Client: The target is an AprI/Inh family metalloprotease inhibitor from Hyphomicrobiales: MTMVRAAGSILIALSLAGCAGGSSLGGSAAPDTGMAGRWILAAPHAPVCGMNFAGAPGARGGTVSPEGGCPEKFFMSRRWALDQGALVINDENNQPLAKLSNAGGRFEGQSTAGTPVTLTRPTPPPG

The starting nanobody is: QVQLVESGGGLVQPGRSLRLSCAASGYTLGEYLTAWYRQAPGKQRELVASIGSSGRTYYADSVKGRFTISRDNGKNTVYLQMNSLKPEDTAVYYCNVPVSNYWGQGTQVTVSS

Predicted starting complex, target first:
Amino acid sequence: MTMVRAAGSILIALSLAGCAGGSSLGGSAAPDTGMAGRWILAAPHAPVCGMNFAGAPGARGGTVSPEGGCPEKFFMSRRWALDQGALVINDENNQPLAKLSNAGGRFEGQSTAGTPVTLTRPTPPPG
Amino acid sequence: QVQLVESGGGLVQPGRSLRLSCAASGYTLGEYLTAWYRQAPGKQRELVASIGSSGRTYYADSVKGRFTISRDNGKNTVYLQMNSLKPEDTAVYYCNVPVSNYWGQGTQVTVSS
């Protein structure tokens, strides 16, 4: 008397890709450490502002939606692209607003007006 | 020093399988999203599949159901299992970590009878 299911097939282990991967995409939910999701733009003497990047996971370009209060012309940010290790942020007419270098999971550089800016992931909440 | 090394490419007949590997040194692949891209002659580089830090996966429509991306954290390696290969899958395949800008040198896949 032996159960037919004793065959130990890896069937159940393979189902994780179906359920987890098929979940809601939920706009700007927790980042999966690609470009998509919320980033914080910082410039000297200005309040920080949120920038919501969209695109397929692993895409090298897409749209960006600034939250209110972004300094200079960053309130006009509409598109983004990765170009030779740099992040370019453009307005709706594809005119550049900033070109920022990769620095290990953050971006640093200057706006087209010469202002130093950084783009980083939001700080995780305390403990 | 960070290095990404792709391997596993080759010449295969249509309908066969290949498994590509992207092995990292000097960098931990599970911290950021890792993606496979491909570039056929005369075409722009395109995203094929990605795996995020959480293990969530994404596939381009052209490969969905045929290709599987996975990560082995113990070997610091990301794989692309390519089944039911077609001539239109012929390309150089690259792995990359977009937010950290680490690239491999690519591995050629040729699907031809």

Where do they meet?

Consultant: Mainly on target loops at Pro31 to Met35, Ala56 to Arg60, Gln84 and Gly85, beside strand residues Trp39, Leu82, Asn102 and Phe107. Numbering is sequential along each chain, without an antibody scheme. Every structure and outcome here is computed, not measured. Each candidate is compared with the parent, the best design so far.

Client: What does Arg56Met/Tyr58Ala do?

Consultant: It comes out far behind in the prediction, with no reliable placement. In the parent's CDR2, Arg56 only grazes target Asp32, while Tyr58 rests on target Ala56 and Pro57. Losing that ring may be the greater cost.

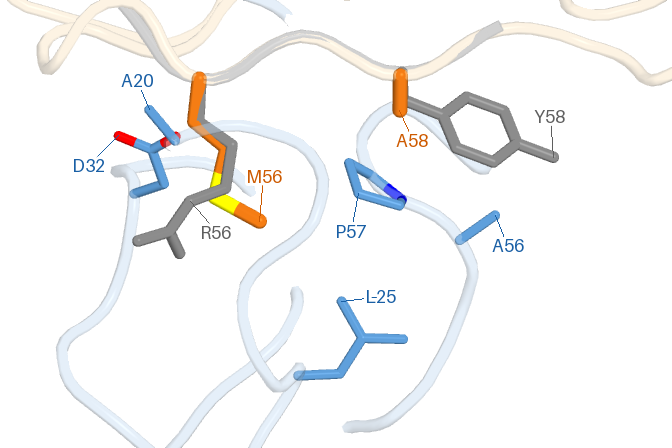
Arg56Met/Tyr58Ala near target Asp32, Ala56 and Pro57, with old side chains gray, new ones orange and target residues blue. Dashes in these pictures mark polar contacts in a single prediction; the discussion ignores those that don't recur across predictions.

Client: And Leu33Phe/Asn101Thr?

Consultant: The calculation strongly disfavors it and finds no dependable pose. CDR1's Leu33 normally nestles against target Gly34, Pro57 and Gly58, where phenylalanine may fit poorly. CDR3's Asn101, touching target Gly85 and Asn102, could also matter.

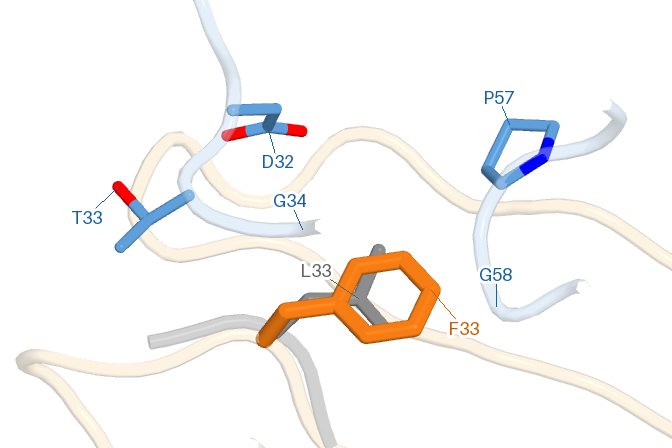
Leu33Phe beside target Gly34, Pro57 and Gly58.

Client: Ser50Ile/Arg56His?

Consultant: Much less likely to bind, by the model, and its position is uncertain. Isoleucine lacks the hydroxyl with which Ser50 hydrogen-bonds to target Pro57's backbone, a likelier loss than Arg56's faint contact.

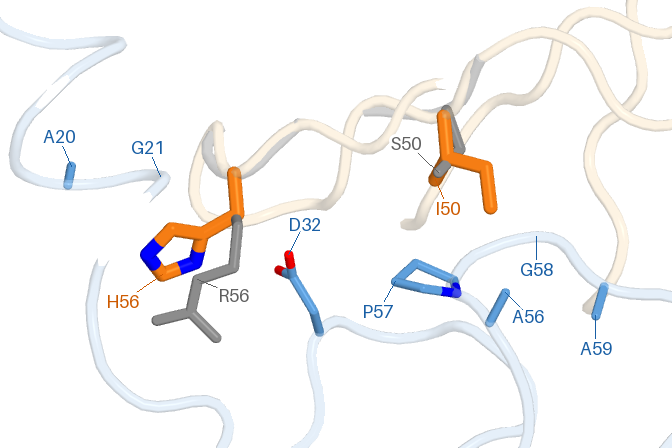
Ser50Ile/Arg56His near target Asp32 and Pro57.

Client: How about Gly52Asp/Tyr58Trp?

Consultant: It comes out behind in the prediction, without a settled pose. Gly52 lies near target Asp32, so aspartate might be repelled, and tryptophan may not reproduce Tyr58's fit on target Pro57.

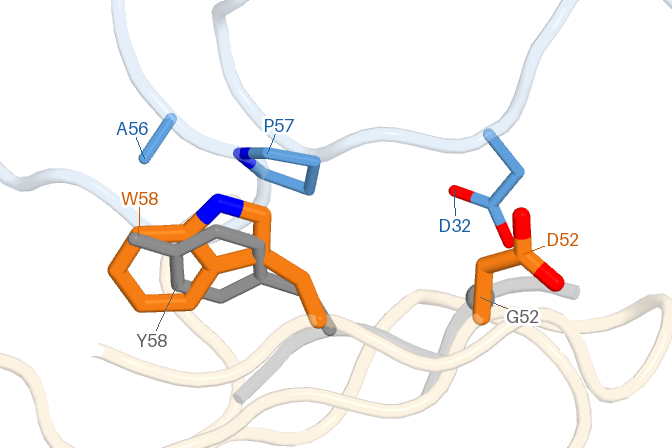
Gly52Asp/Tyr58Trp with target Asp32, Ala56 and Pro57.

Client: Glu31Arg/Gly52Lys?

Consultant: Heavily disfavored by the calculation, with no clear docking. The original residues merely brush target Thr33 and Asp32, respectively, so lost contacts explain little. Position 52 may lack room for a side chain.

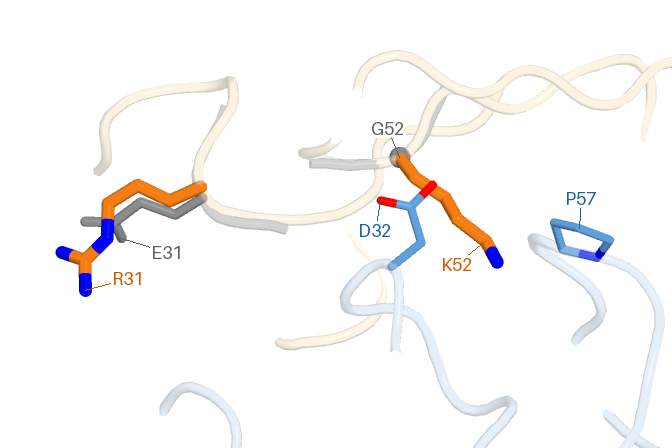
Glu31Arg/Gly52Lys near target Asp32 and Pro57.

Client: What about Tyr32Met/Asn101Asp?

Consultant: This candidate comes out ahead in the prediction and becomes the parent. Met32 keeps the tyrosine's contact with target Thr33 but loses target Gly105. Asp101 leaves target Asn102, forms a salt bridge with target Arg60 and hydrogen-bonds to target Gly85's backbone. Binder Tyr37 also gains a bond to that arginine's backbone. The charge pairing plausibly helps, though neither replacement is tested alone.

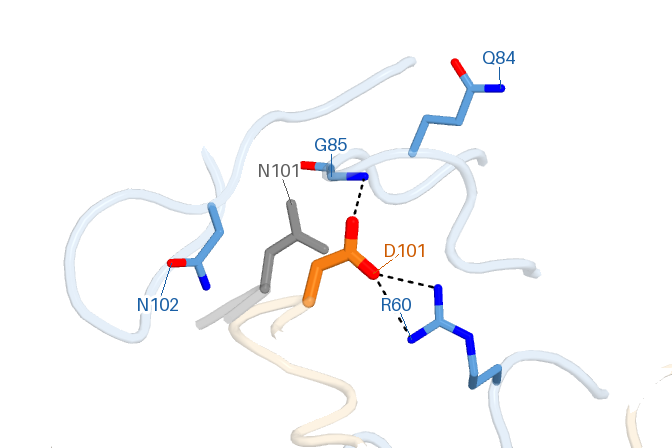
Asn101Asp among target Arg60, Gln84, Gly85 and Asn102.

Client: Leu33Ser/Val99Leu?

Consultant: The model makes binding much less likely. Ser33 adds hydrogen bonds to the target backbone but gives up leucine's packing on target Gly34, Pro57 and Gly58. Leu99 keeps target Gly34 and Met35 but loses valine's contact with target Phe107. Bonds elsewhere come and go, and the new ones apparently cannot offset the losses.

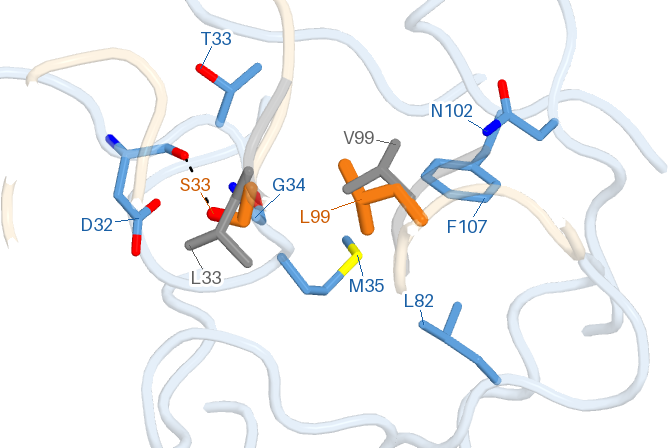
Leu33Ser/Val99Leu with target Asp32, Gly34, Met35 and Phe107.

Client: Asn96Lys/Asp101Gln?

Consultant: It falls far behind in the prediction, which cannot place it reliably. Glutamine cannot make Asp101's salt bridge, and lysine puts positive charge where Asn96 skims target Arg60. Both plausibly work against that arginine.

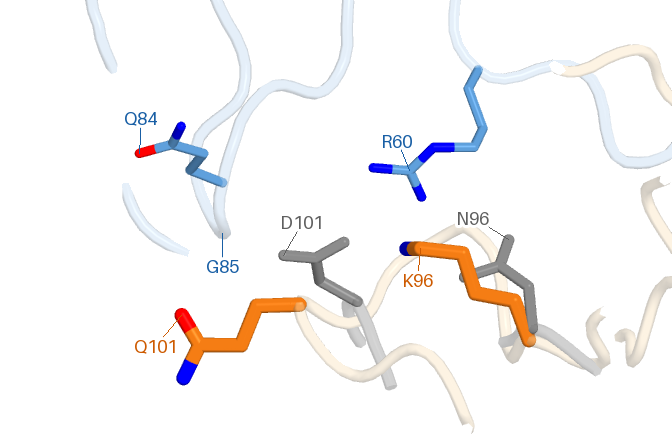
Asn96Lys/Asp101Gln near target Arg60, Gln84 and Gly85.

Client: How does Ser54Asn/Tyr58Asp fare?

Consultant: The calculation disfavors it sharply, leaving the pose unresolved. The parent's Ser54 hydrogen-bonds to target Asp32, which asparagine might also manage. Aspartate, however, seems a poor substitute for Tyr58's ring against nonpolar target Ala56 and Pro57.

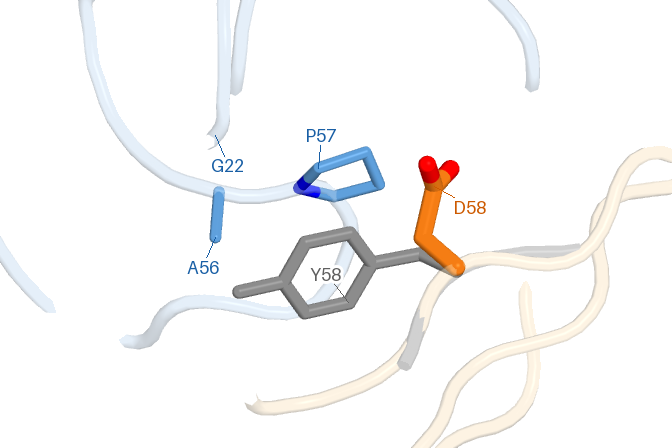
Tyr58Asp beside target Ala56 and Pro57.

Client: Ser50Lys/Ser53Glu?

Consultant: Far less likely to bind, by the model, with no trustworthy pose. Ser50 bonds to target Pro57, and Ser53 to target Asp32 and Thr33. Long, charged side chains probably disrupt these short links, and glutamate may repel the aspartate.

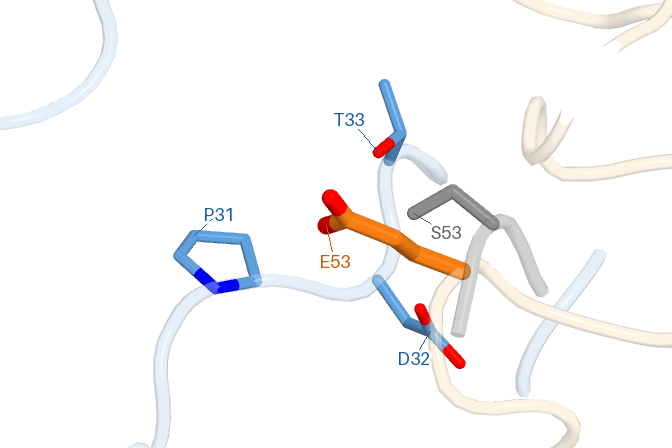
Ser53Glu near target Pro31, Asp32 and Thr33.

Client: Gly52Lys/Ser100Val?

Consultant: The prediction puts it far behind and settles on no arrangement. Ser100 only skims target Asn102, and Gly52 target Asp32, so contacts say little. Lys52 now features in two steep declines, suggesting crowding.

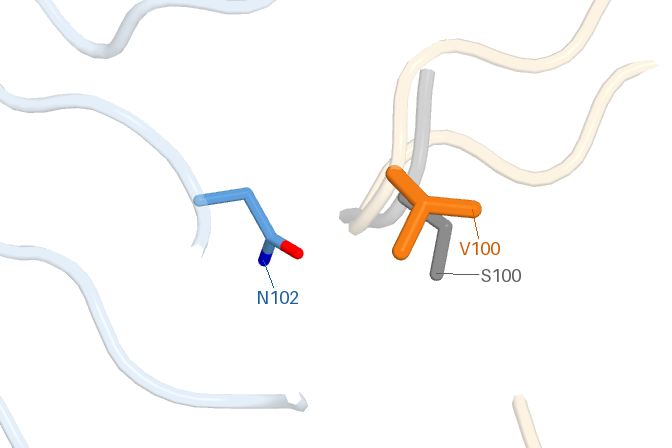
Ser100Val beside target Asn102.

Client: And Ser53Lys/Tyr58Gln?

Consultant: Strongly disfavored by the calculation, with placement uncertain. Lysine could in principle pair with target Asp32, but it replaces Ser53's compact hydrogen bonding there, while glutamine removes the ring lying on target Pro57.

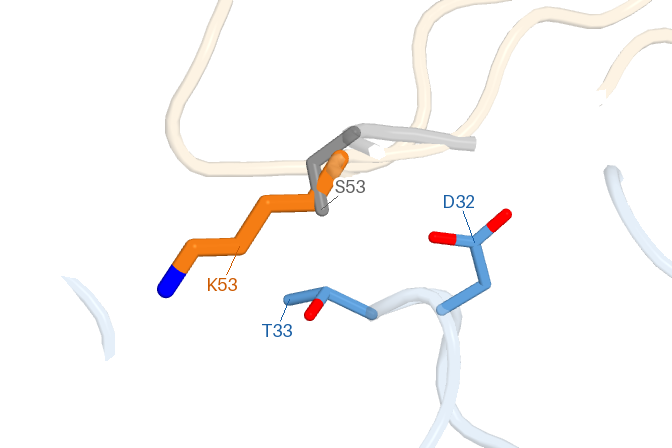
Ser53Lys with target Asp32 and Thr33.

Client: What happens with Met32Tyr/Gly52Phe?

Consultant: It comes out far behind in the prediction and docks differently. Tyr32 has no stable contact where Met32 touched target Thr33, and Phe52 lands on target Gly109 and Pro116, away from target Asp32. The starting design accommodates Tyr32, so phenylalanine's bulk is the likelier cause.

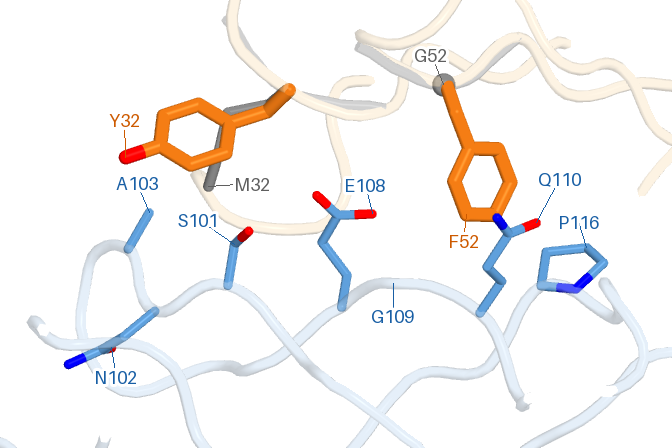
Met32Tyr/Gly52Phe with target Asn102, Gly109 and Pro116.

Client: Asn96Asp/Ser100Thr?

Consultant: Less likely to bind, by the model. Asp96 turns a glancing contact with target Arg60 into a salt bridge, but Thr100 loses its light touch on target Asn102. The pose shifts, costing binder Met32 and Leu33 contacts with target Thr33 and Gly34. The extra bridge seems not to repay that.

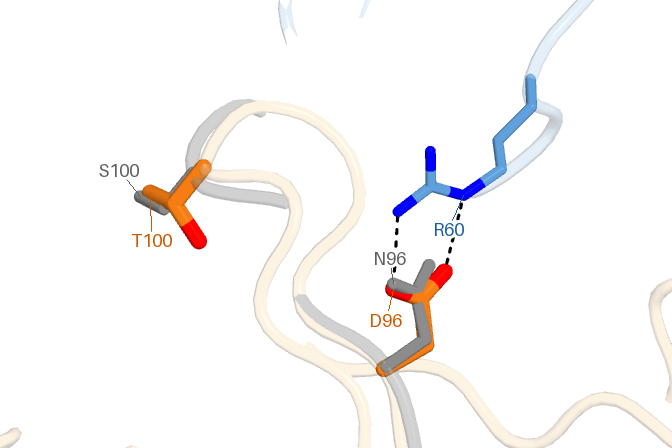
Asn96Asp/Ser100Thr with target Arg60.

Client: Leu33Met/Ser54Asp?

Consultant: The calculation disfavors it by a wide margin and gives no firm pose. Flexible methionine may fill branched Leu33's niche at target Gly34, Pro57 and Gly58 poorly. Aspartate also alters Ser54's bonding to target Asp32, and this pair cannot separate the effects.

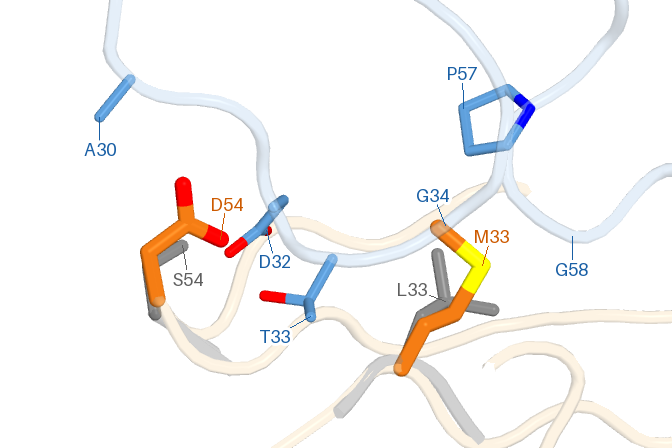
Leu33Met/Ser54Asp near target Asp32, Gly34, Pro57 and Gly58.

Client: Tyr58Ser/Pro98Gly?

Consultant: Far behind in the prediction, and not reliably docked. Both rings go: Tyr58 from target Ala56 and Pro57, and Pro98 from target Gly58. Glycine may also loosen CDR3.

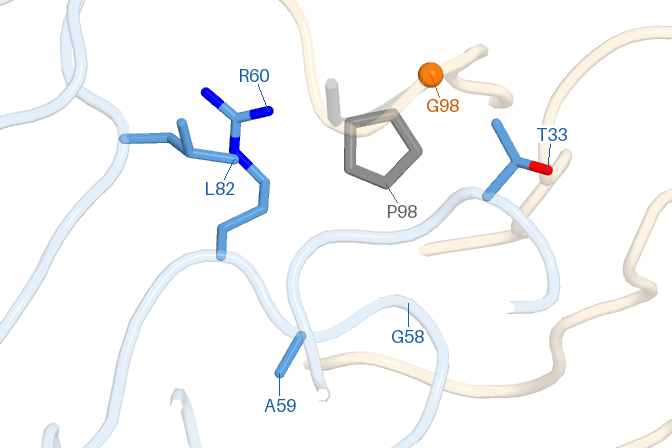
Pro98Gly near target Gly58, Ala59 and Arg60.

Client: What about Ser54Asp/Val99Ile?

Consultant: The calculation favors it, and it becomes the parent. Ile99 keeps valine's contacts with target Gly34, Met35 and Phe107 and also reaches target Trp39. Asp54 bonds only to target Asp32's backbone, where serine also engaged the side chain. Binder Leu33 gains packing on target Asp32 and Thr33, while binder Met32 loses its contact and binder Arg56 its salt bridge to that aspartate. Fuller hydrophobic packing may explain the gain, though the replacements come together. Asp54 is evidently tolerated here, which casts suspicion on Met33 earlier.

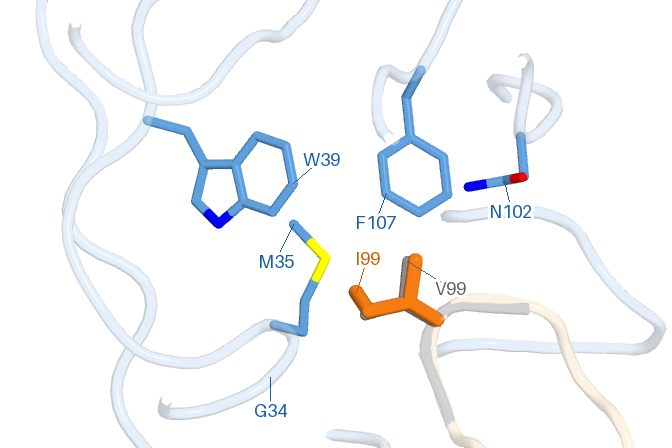
Val99Ile among target Gly34, Met35, Trp39 and Phe107.

Client: Tyr58Lys/Ile99Val?

Consultant: Binding becomes far less likely, by the model, and the pose is undetermined. Valine removes the extra carbon that seems to reach target Trp39, but earlier parents manage with it. Losing Tyr58's packing on target Ala56 and Pro57 probably matters more.

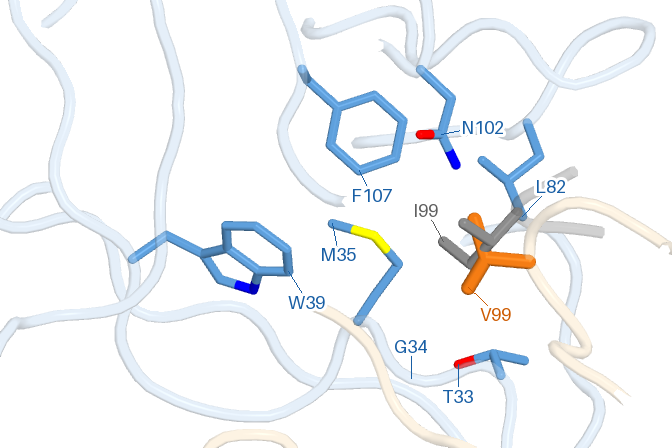
Ile99Val with target Met35, Trp39 and Phe107.

Client: Ser53Asp/Asp101Leu?

Consultant: It comes out far behind in the prediction, with no convincing pose. Ser53's hydroxyl gives way to a negative charge beside target Asp32, and leucine cannot keep Asp101's salt bridge to target Arg60 or its side-chain bond to target Gly85.

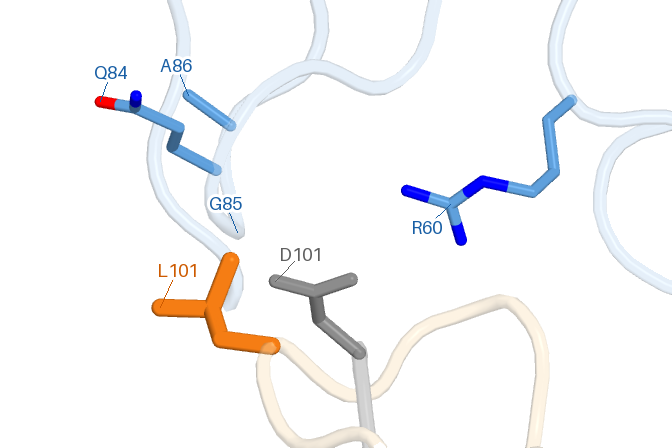
Asp101Leu near target Arg60, Gln84 and Gly85.

Client: Which design is best overall?

Consultant: The one carrying Tyr32Met/Ser54Asp/Val99Ile/Asn101Asp. It is far ahead of the start in the prediction, though its modelled interface is only moderately certain. Its sequence is: QVQLVESGGGLVQPGRSLRLSCAASGYTLGEMLTAWYRQAPGKQRELVASIGSDGRTYYADSVKGRFTISRDNGKNTVYLQMNSLKPEDTAVYYCNVPISDYWGQGTQVTVSS

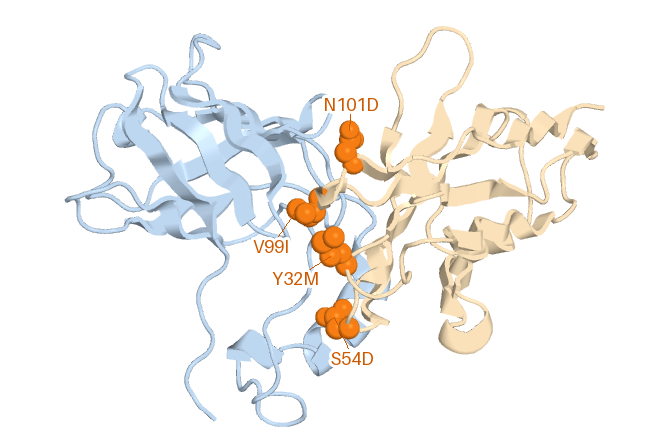
The whole final complex, target pale blue and binder pale orange, with side chains that differ from the start as orange spheres.

Client: So what does this target want from a binder?

Consultant: The predictions favor well-fitted nonpolar side chains: Leu33 between two target loops, Tyr58 on target Ala56 and Pro57, Pro98 on target Gly58, and Ile99 against target Met35, Trp39 and Phe107. They favor Asp101 opposite target Arg60, which the binder's framework Tyr37 and Trp103 also touch. In CDR2 they favor staying small, with Gly52, Ser50 bonding to target Pro57 and Ser53 bonding to target Asp32.

Replacements come in pairs, so each preference is an inference. Still, the calculations argue against replacing Leu33 or Tyr58, adding bulk or charge at binder positions 50, 52 and 53, neutralizing Asp101, or gaining polar contacts at the expense of packing.